Q: The target is the bacterial small ribosomal subunit protein bS20: MANIKSAKKRINQTNRRSEINKSRRSQIRSGIKNLHSLILNKKKEESRKKFLSIESALSKAVSKGIFKKNTASRVISRLSGKLKKISQ

The starting binder is a nanobody, numbered sequentially: QVQLQESGGGLVQPGGSLRLSCTASESIYNLITIGWYRQISGKERELVARIDITYDTIDYSDSVKGRFTITRDNTKNTVYLQMNSLKRGDTAVYYCNAEDLLADPALDIWGQGTQVTVSS

The two are predicted to dock like this:
């Protein structure tokens, strides 16, 4: 009985962290979609800025345990490759 | 997790056409590949057509080149397989398949399959 308040606090913190992590995943998914739209419209400078934003968000997500390092590396490698093709 | 829903299978005569649809539950830009496999009765699943989402490259099996065309509608998160000049040998269960970009390791995702029967 001594930890009923502590148990509620842990449950609320877990729920809040789950919602924050869900939001971070959603932002990365939306960012990837947005980058592809910019690339299709040949917005080279905007695409580059968006790619850097995605890279930063992925780095933070890896540090928070939301994505593994290999997942982030794969995403960055594929998006960087697509950006190179826009200049060809 | 991404889910895939196929539609468009059915019974068709030799020489006929069908269009299969596969809708993903998320943006297909979050996939590495998406496409179609088929399982002819008594055989292993085999590639039919596949799109690499990042590079827009398409891989067709030799048995369907020139007859089948895969296309995509990114706004609907849907890929289509247009099957023309169908032959009795195309009779199979057709499965949508995708590889999730954001999973580690990359996870194959399969639809439930749709039956295509080419018979007179």

A: All structures and effects described here are predicted by a model, not measured, and real binding may differ.

Q: In the first trial, is predicted binding lower or higher after D52S?

A: Lower, so the starting design remains the parent. The binder's Asp52, in CDR2, forms a salt bridge with the target's Arg78. Serine is shorter and uncharged, and the variant has no reliable placement on the target, which suggests that the charge pairing matters.

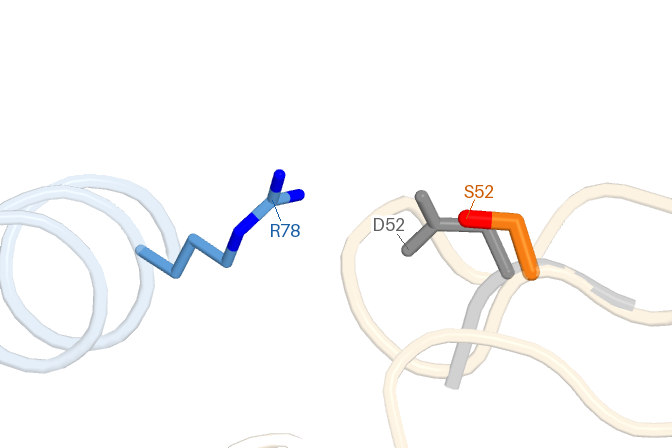
D52S beside the target's Arg78, with the old side chain in gray, the new one in orange and target residues in blue. Here and below, any dashes link polar atoms that lie close in one sampled model; the text goes by what most predictions agree on, which may be fewer bonds.

Q: After L102I, how well is the binder expected to bind?

A: Probably about as well as before, and the parent stays. In CDR3, Leu102 rests against the target's Arg29, Ile32 and Phe67, whereas isoleucine meets Arg25, Ile28, Arg29 and Val75. Elsewhere, the binder's Ile32 reaches the target's Arg74, and its Asp104 hydrogen-bonds to the backbone of Lys68. However, its Arg72 nears the like-charged Lys82, and its Thr54 stops packing there. Gains and losses seem to cancel.

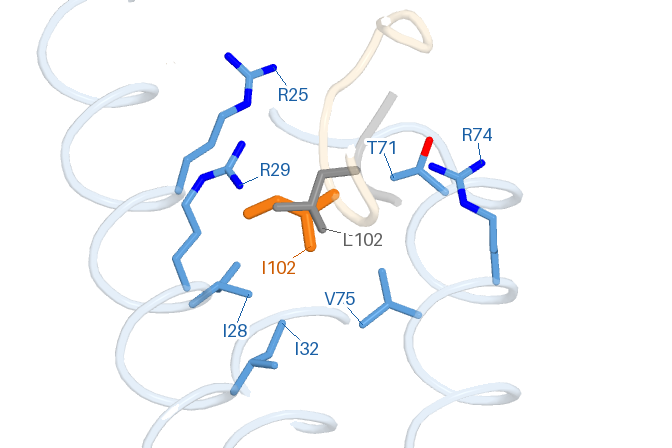
L102I among the target's Arg25, Ile28, Arg29, Ile32 and Val75.

Q: L101N: keep or toss, going by the prediction?

A: Toss; modelled binding worsens. Leu101 in CDR3 lies against the target's Val75, and its backbone hydrogen-bonds to Arg74. With asparagine, the pose becomes uncertain. A polar amide is probably a poor partner for valine.

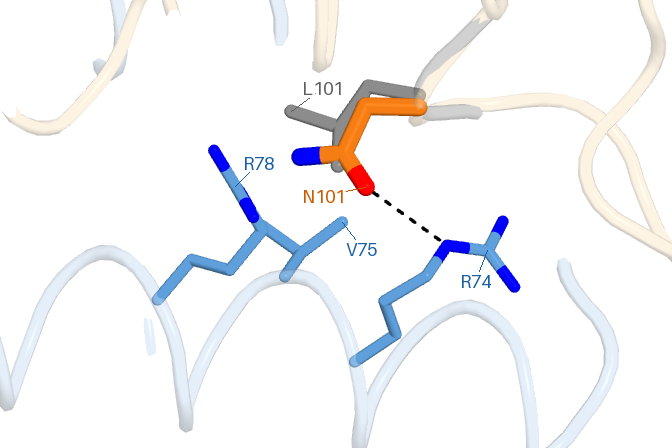
L101N near the target's Arg74, Val75 and Arg78.

Q: Can the Y29I variant out-bind the parent?

A: No, it is predicted to fall short. The binder's Tyr29, in CDR1, leans on the target's Lys33 and His36. Isoleucine lacks the reach and flat ring that plausibly suit those side chains, and no clear pose emerges.

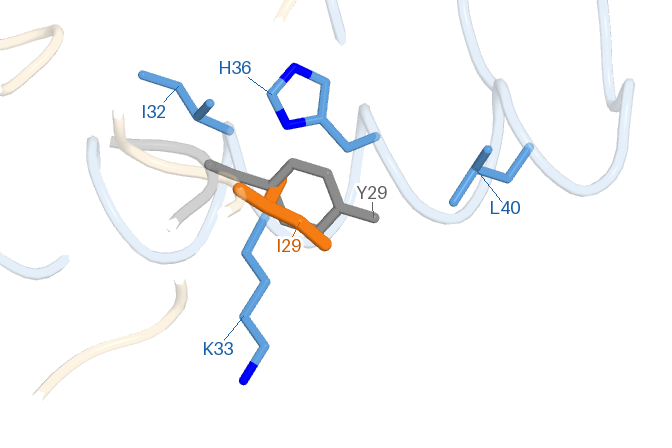
Y29I facing the target's Lys33 and His36.

Q: Does Y29F/N30K strengthen binding in the model?

A: No, predicted binding gets weaker, and the pose is in doubt. Phenylalanine keeps the ring of the binder's Tyr29 but drops its hydroxyl. Lysine puts a positive charge where the binder's Asn30 touches the target's Arg29. Repulsion is plausible, but either mutation could be responsible.

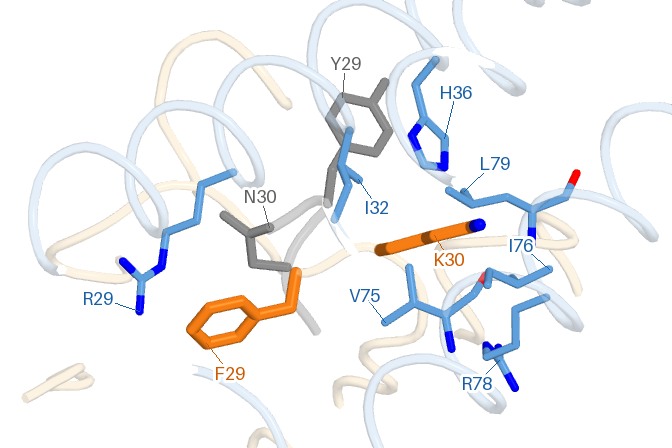
Y29F/N30K laid onto the parent's pose, near the target's Arg29, Ile32 and His36.

Q: Is computed binding lower or higher after D56A/D104Q?

A: Lower. Asp56 in CDR2 forms a salt bridge with the target's Lys82, while alanine holds no lasting contact. In CDR3, Asp104 only grazes the target's Lys68. Glutamine there hydrogen-bonds to Thr71 and the backbones of Ile66 and Lys68, and packs against Phe67 and Thr71. The lost salt bridge may outweigh these gains, though the pair does not separate the effects.

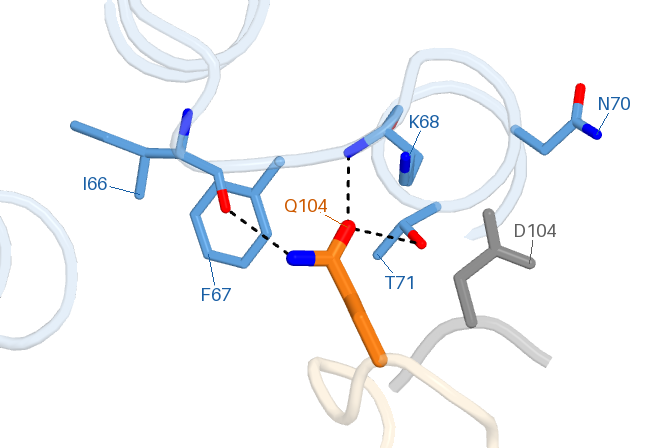
D104Q beside the target's Ile66, Phe67, Lys68 and Thr71.

Q: How well should the binder bind after Y29L/N30W?

A: Probably less well than before, by the prediction. Leucine removes the ring lying against the target's Lys33 and His36, and tryptophan adds considerable bulk beside the target's Arg29. The model cannot place the variant with confidence, and either change might be the cause.

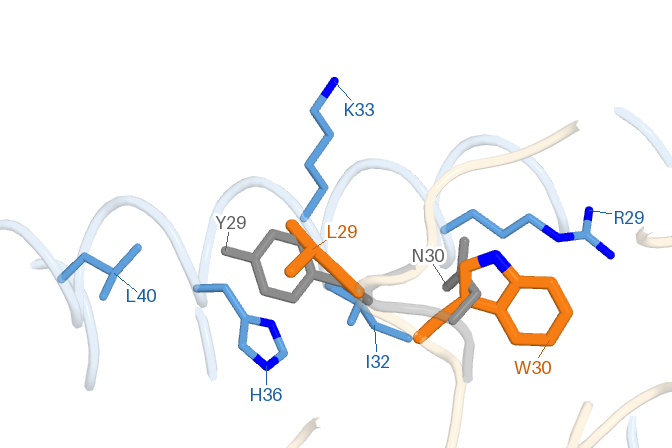
Y29L/N30W overlaid on the parent's pose, by the target's Arg29, Lys33 and His36.

Q: Y29N/D104N: keep or toss?

A: Toss; predicted binding worsens sharply, with no dependable pose. Asparagine offers the target's Lys33 and His36 much less surface than tyrosine does, and at binder position 104 it removes a negative charge near the target's Lys68. Both could contribute.

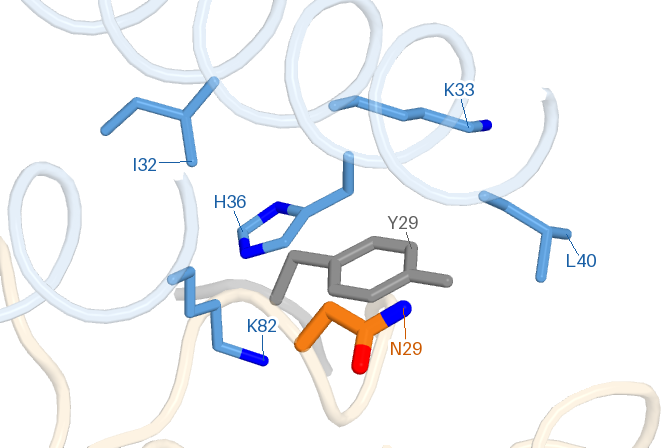
Y29N near the target's Lys33, His36 and Leu40.

Q: Can D104E out-bind the parent?

A: No, it falls short in the model. Where aspartate only brushes the target's Lys68, the longer glutamate packs against Phe67, Lys68 and Thr71, and hydrogen-bonds to Thr71 and the Lys68 backbone. These added contacts do not explain the decline.

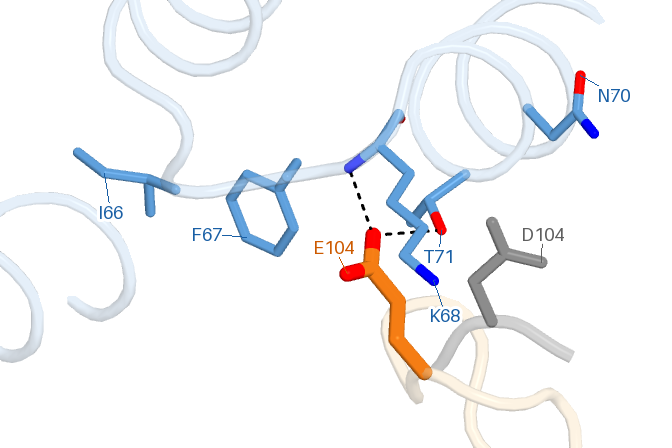
D104E alongside the target's Phe67, Lys68 and Thr71.

Q: Does L101G strengthen predicted binding?

A: No, it gets much weaker, and the placement is unreliable. Glycine leaves no side chain to cover the target's Val75, and its flexibility may loosen the backbone that bonds to Arg74. As with asparagine, the likely loss is hydrophobic packing.

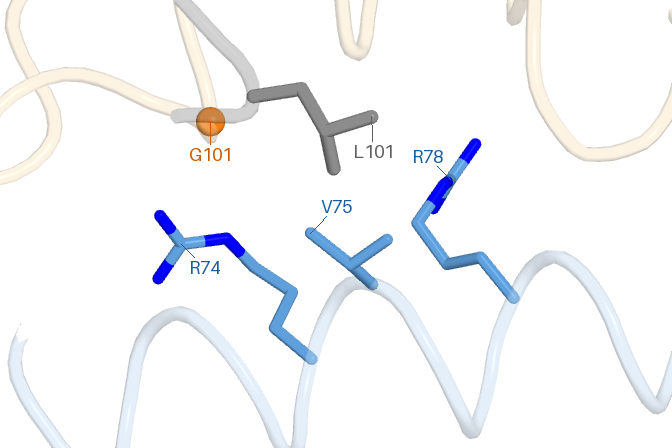
L101G superimposed on the parent's pose, near the target's Arg74, Val75 and Arg78.

Q: Is modelled binding lower or higher after Y29F/Y55L?

A: Far lower, and the pose is unresolved. The binder loses a hydroxyl near the target's Lys33 and His36, along with the CDR2 ring of Tyr55, which lies against the target's Lys85. Y29F has now been in two weaker pairs, but its own effect is unknown.

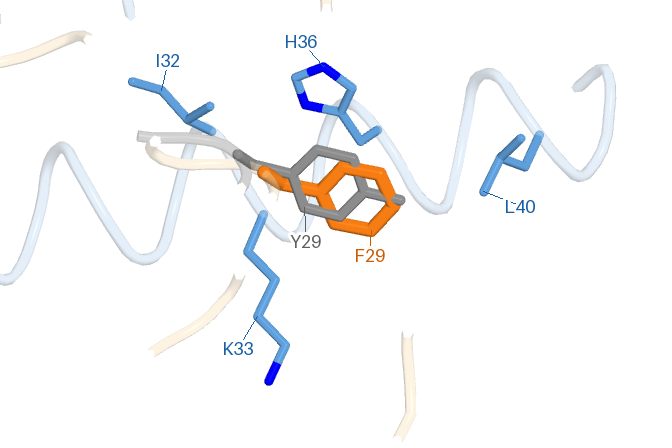
Y29F next to the target's Lys33 and His36.

Q: After Y55F/L101I, how well is the binder predicted to bind?

A: Probably better than before, and this becomes the parent. Tyr55 touches the target's Lys85, whereas phenylalanine settles against Arg78, Gly81 and Lys82. Glycine's lack of a side chain may let the ring approach the helix closely. Ile101 preserves leucine's packing on the target's Val75 and backbone bond to Arg74, and the binder's Ile32 now meets Arg74 too. Neither mutation can be credited alone.

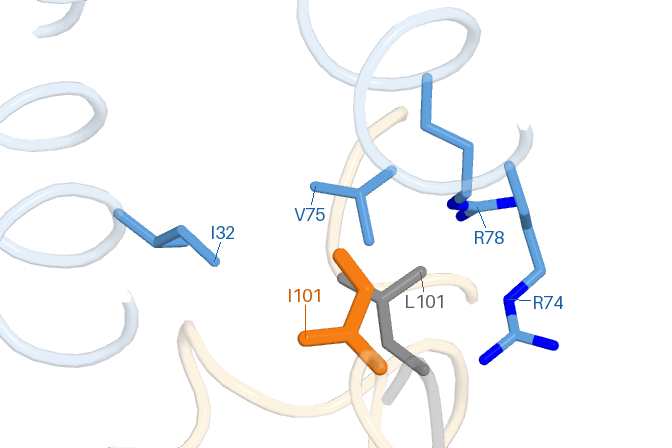
L101I with the target's Ile32, Arg74, Val75 and Arg78.

Q: S27R: keep or toss, binding-wise?

A: Toss; computed binding is much worse. Ser27 in CDR1 sits against the target's Lys33. Arginine brings bulk and like charge to that spot, either of which might explain why no convincing pose is found.

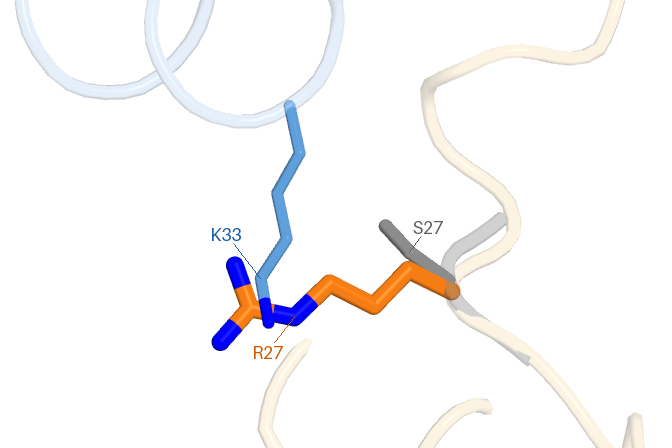
S27R laid onto the parent's pose beside the target's Lys33.

Q: Can the A106L variant out-bind the parent?

A: Yes, it is predicted to, and it is the new parent. Ala106 in CDR3 hardly reaches the target's Arg74, while leucine packs against it, although the binder's Ile32 loses its contact there. Arginine's hydrocarbon stem plausibly welcomes the larger nonpolar neighbor.

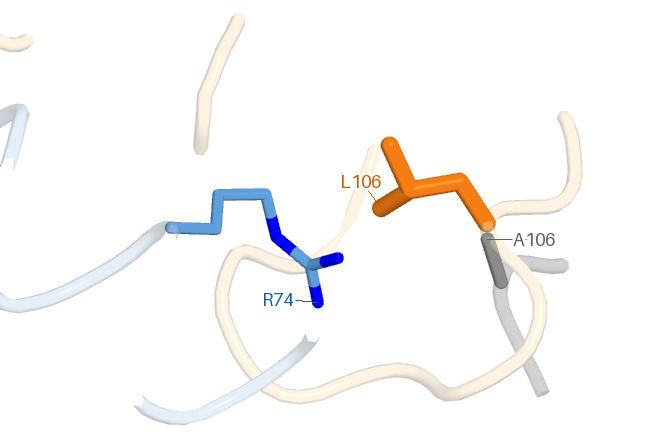
A106L against the target's Arg74.

Q: Does E26N/D104L strengthen binding?

A: No, predicted binding gets far weaker, with no trustworthy pose. In this parent, Glu26 in CDR1 only skims the target's Arg29, while Asp104 packs against the target's Lys68 and forms a salt bridge with it. Removing both negative charges may reduce attraction to this very basic protein, and leucine's side chain cannot hydrogen-bond.

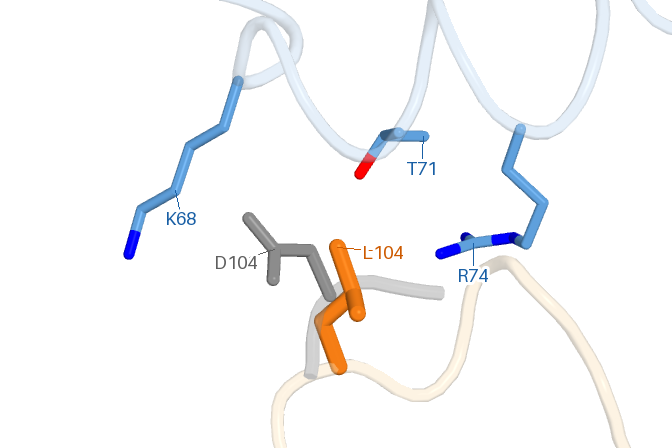
D104L overlaid on the parent's pose, near the target's Lys68, Thr71 and Arg74.

Q: Is predicted binding lower or higher after E26K/Y29V?

A: Much lower, and the binder's placement is unclear. Lysine reverses the charge near the target's Arg29, while valine removes the ring that covers the target's Lys33 and His36. Both look unfavorable, but their shares are unknown.

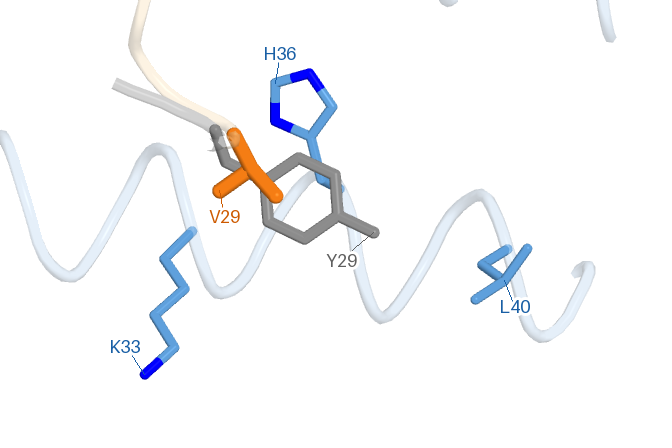
Y29V superimposed on the parent's pose, facing the target's Lys33, His36 and Leu40.

Q: After I53V/D104Q, how well does the binder bind in the model?

A: Probably better than before, so both mutations carry forward. Ile53 in CDR2 has no stable contact, and valine only just reaches the target's His36. Gln104 gives up aspartate's salt bridge with the target's Lys68, but hydrogen-bonds to Thr71 and the backbones of Ile66 and Lys68, and packs against Phe67 and Thr71. Unlike glutamate, its amide can donate hydrogen bonds as well as accept them, which may suit this loop. The same contacts appeared in the weaker D56A/D104Q, but here Asp56 is intact. Glutamine's contribution is still not isolated.

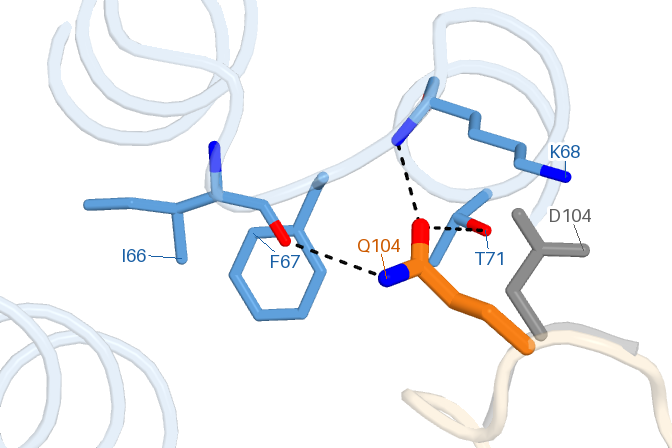
D104Q among the target's Ile66, Phe67, Lys68 and Thr71.

Q: L102F: keep or toss?

A: Toss; predicted binding falls steeply. Leu102 now contacts the target's Ile28, Arg29 and Phe67, and phenylalanine adds Ile32 and Val75. Meanwhile, the binder's Glu26 loses its packing on the target's Arg29, and the binder's Asn30 loses both its hydrogen bond to that residue's backbone and its contact with the target's Ile32. The larger ring may be displacing CDR1.

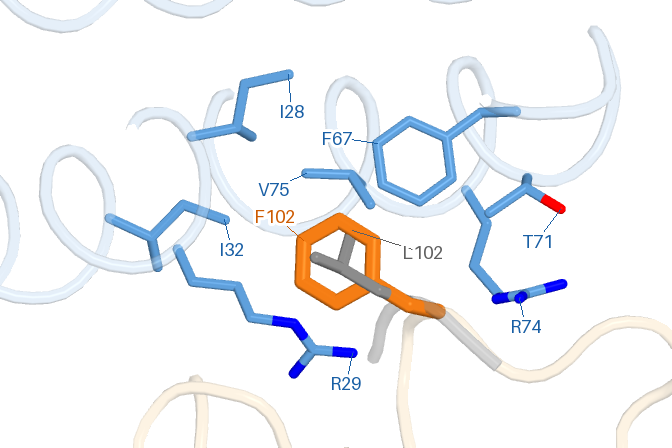
L102F amid the target's Ile28, Arg29, Ile32, Phe67 and Val75.

Q: Can D56R/A103D out-bind the parent?

A: No, it is predicted to fall far short, without a settled pose. Arginine turns the salt bridge with the target's Lys82 into a possible repulsion. Ala103 in CDR3 hydrogen-bonds to the target's Arg74 through its backbone, and aspartate might disturb that fit despite its complementary charge. The two effects cannot be separated.

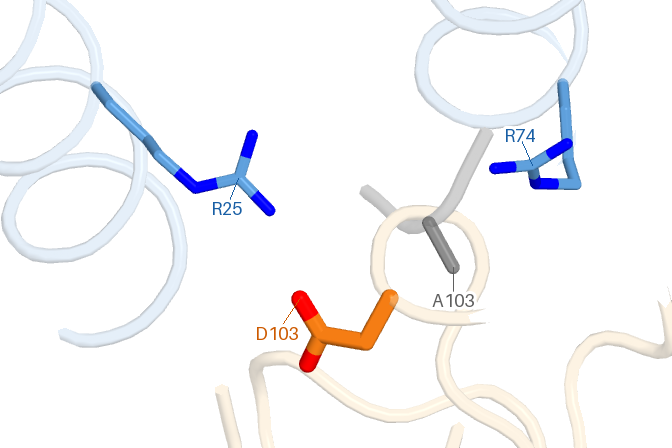
A103D laid onto the parent's pose, near the target's Arg25 and Arg74.

Q: Which design is best overall?

A: The one carrying I53V/Y55F/L101I/D104Q/A106L. It is predicted to bind far better than the start, and the model is confident of its interface.

Its sequence is: QVQLQESGGGLVQPGGSLRLSCTASESIYNLITIGWYRQISGKERELVARIDVTFDTIDYSDSVKGRFTITRDNTKNTVYLQMNSLKRGDTAVYYCNAEDILAQPLLDIWGQGTQVTVSS

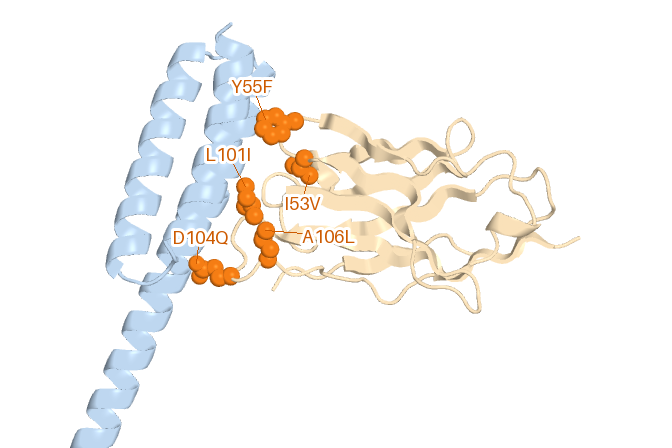
The final complex, with the target in pale blue, the binder in pale orange and side chains that differ from the start as orange spheres.

Q: What does this target want from a binder?

A: The predictions favor acidic and nonpolar side chains fitted against its basic helices. In CDR2, Asp52 and Asp56 pair with the target's Arg78 and Lys82, Thr54 hydrogen-bonds to both, and Phe55 lies along Gly81, Lys82 and Lys85. In CDR1, they favor keeping Tyr29 against the target's Lys33 and His36, with the small Ser27 and Asn30 nearby.

In CDR3, Asp100 pairs with the target's Arg29. Branched hydrophobic side chains are favored at 101, over the target's Val75; at 102, by Ile28 and Phe67; and at 106, against Arg74. The backbones of binder residues 101 and 103 also bond to Arg74. Glutamine at 104 appears to suit the target's Ile66 to Lys68 loop and Thr71.

The predictions argue against adding positive charge at the interface, removing the CDR2 aspartates, replacing Tyr29, putting asparagine or glycine at 101, or putting phenylalanine at 102. Extra contacts alone do not guarantee better predicted binding, particularly when they cost contacts in another loop.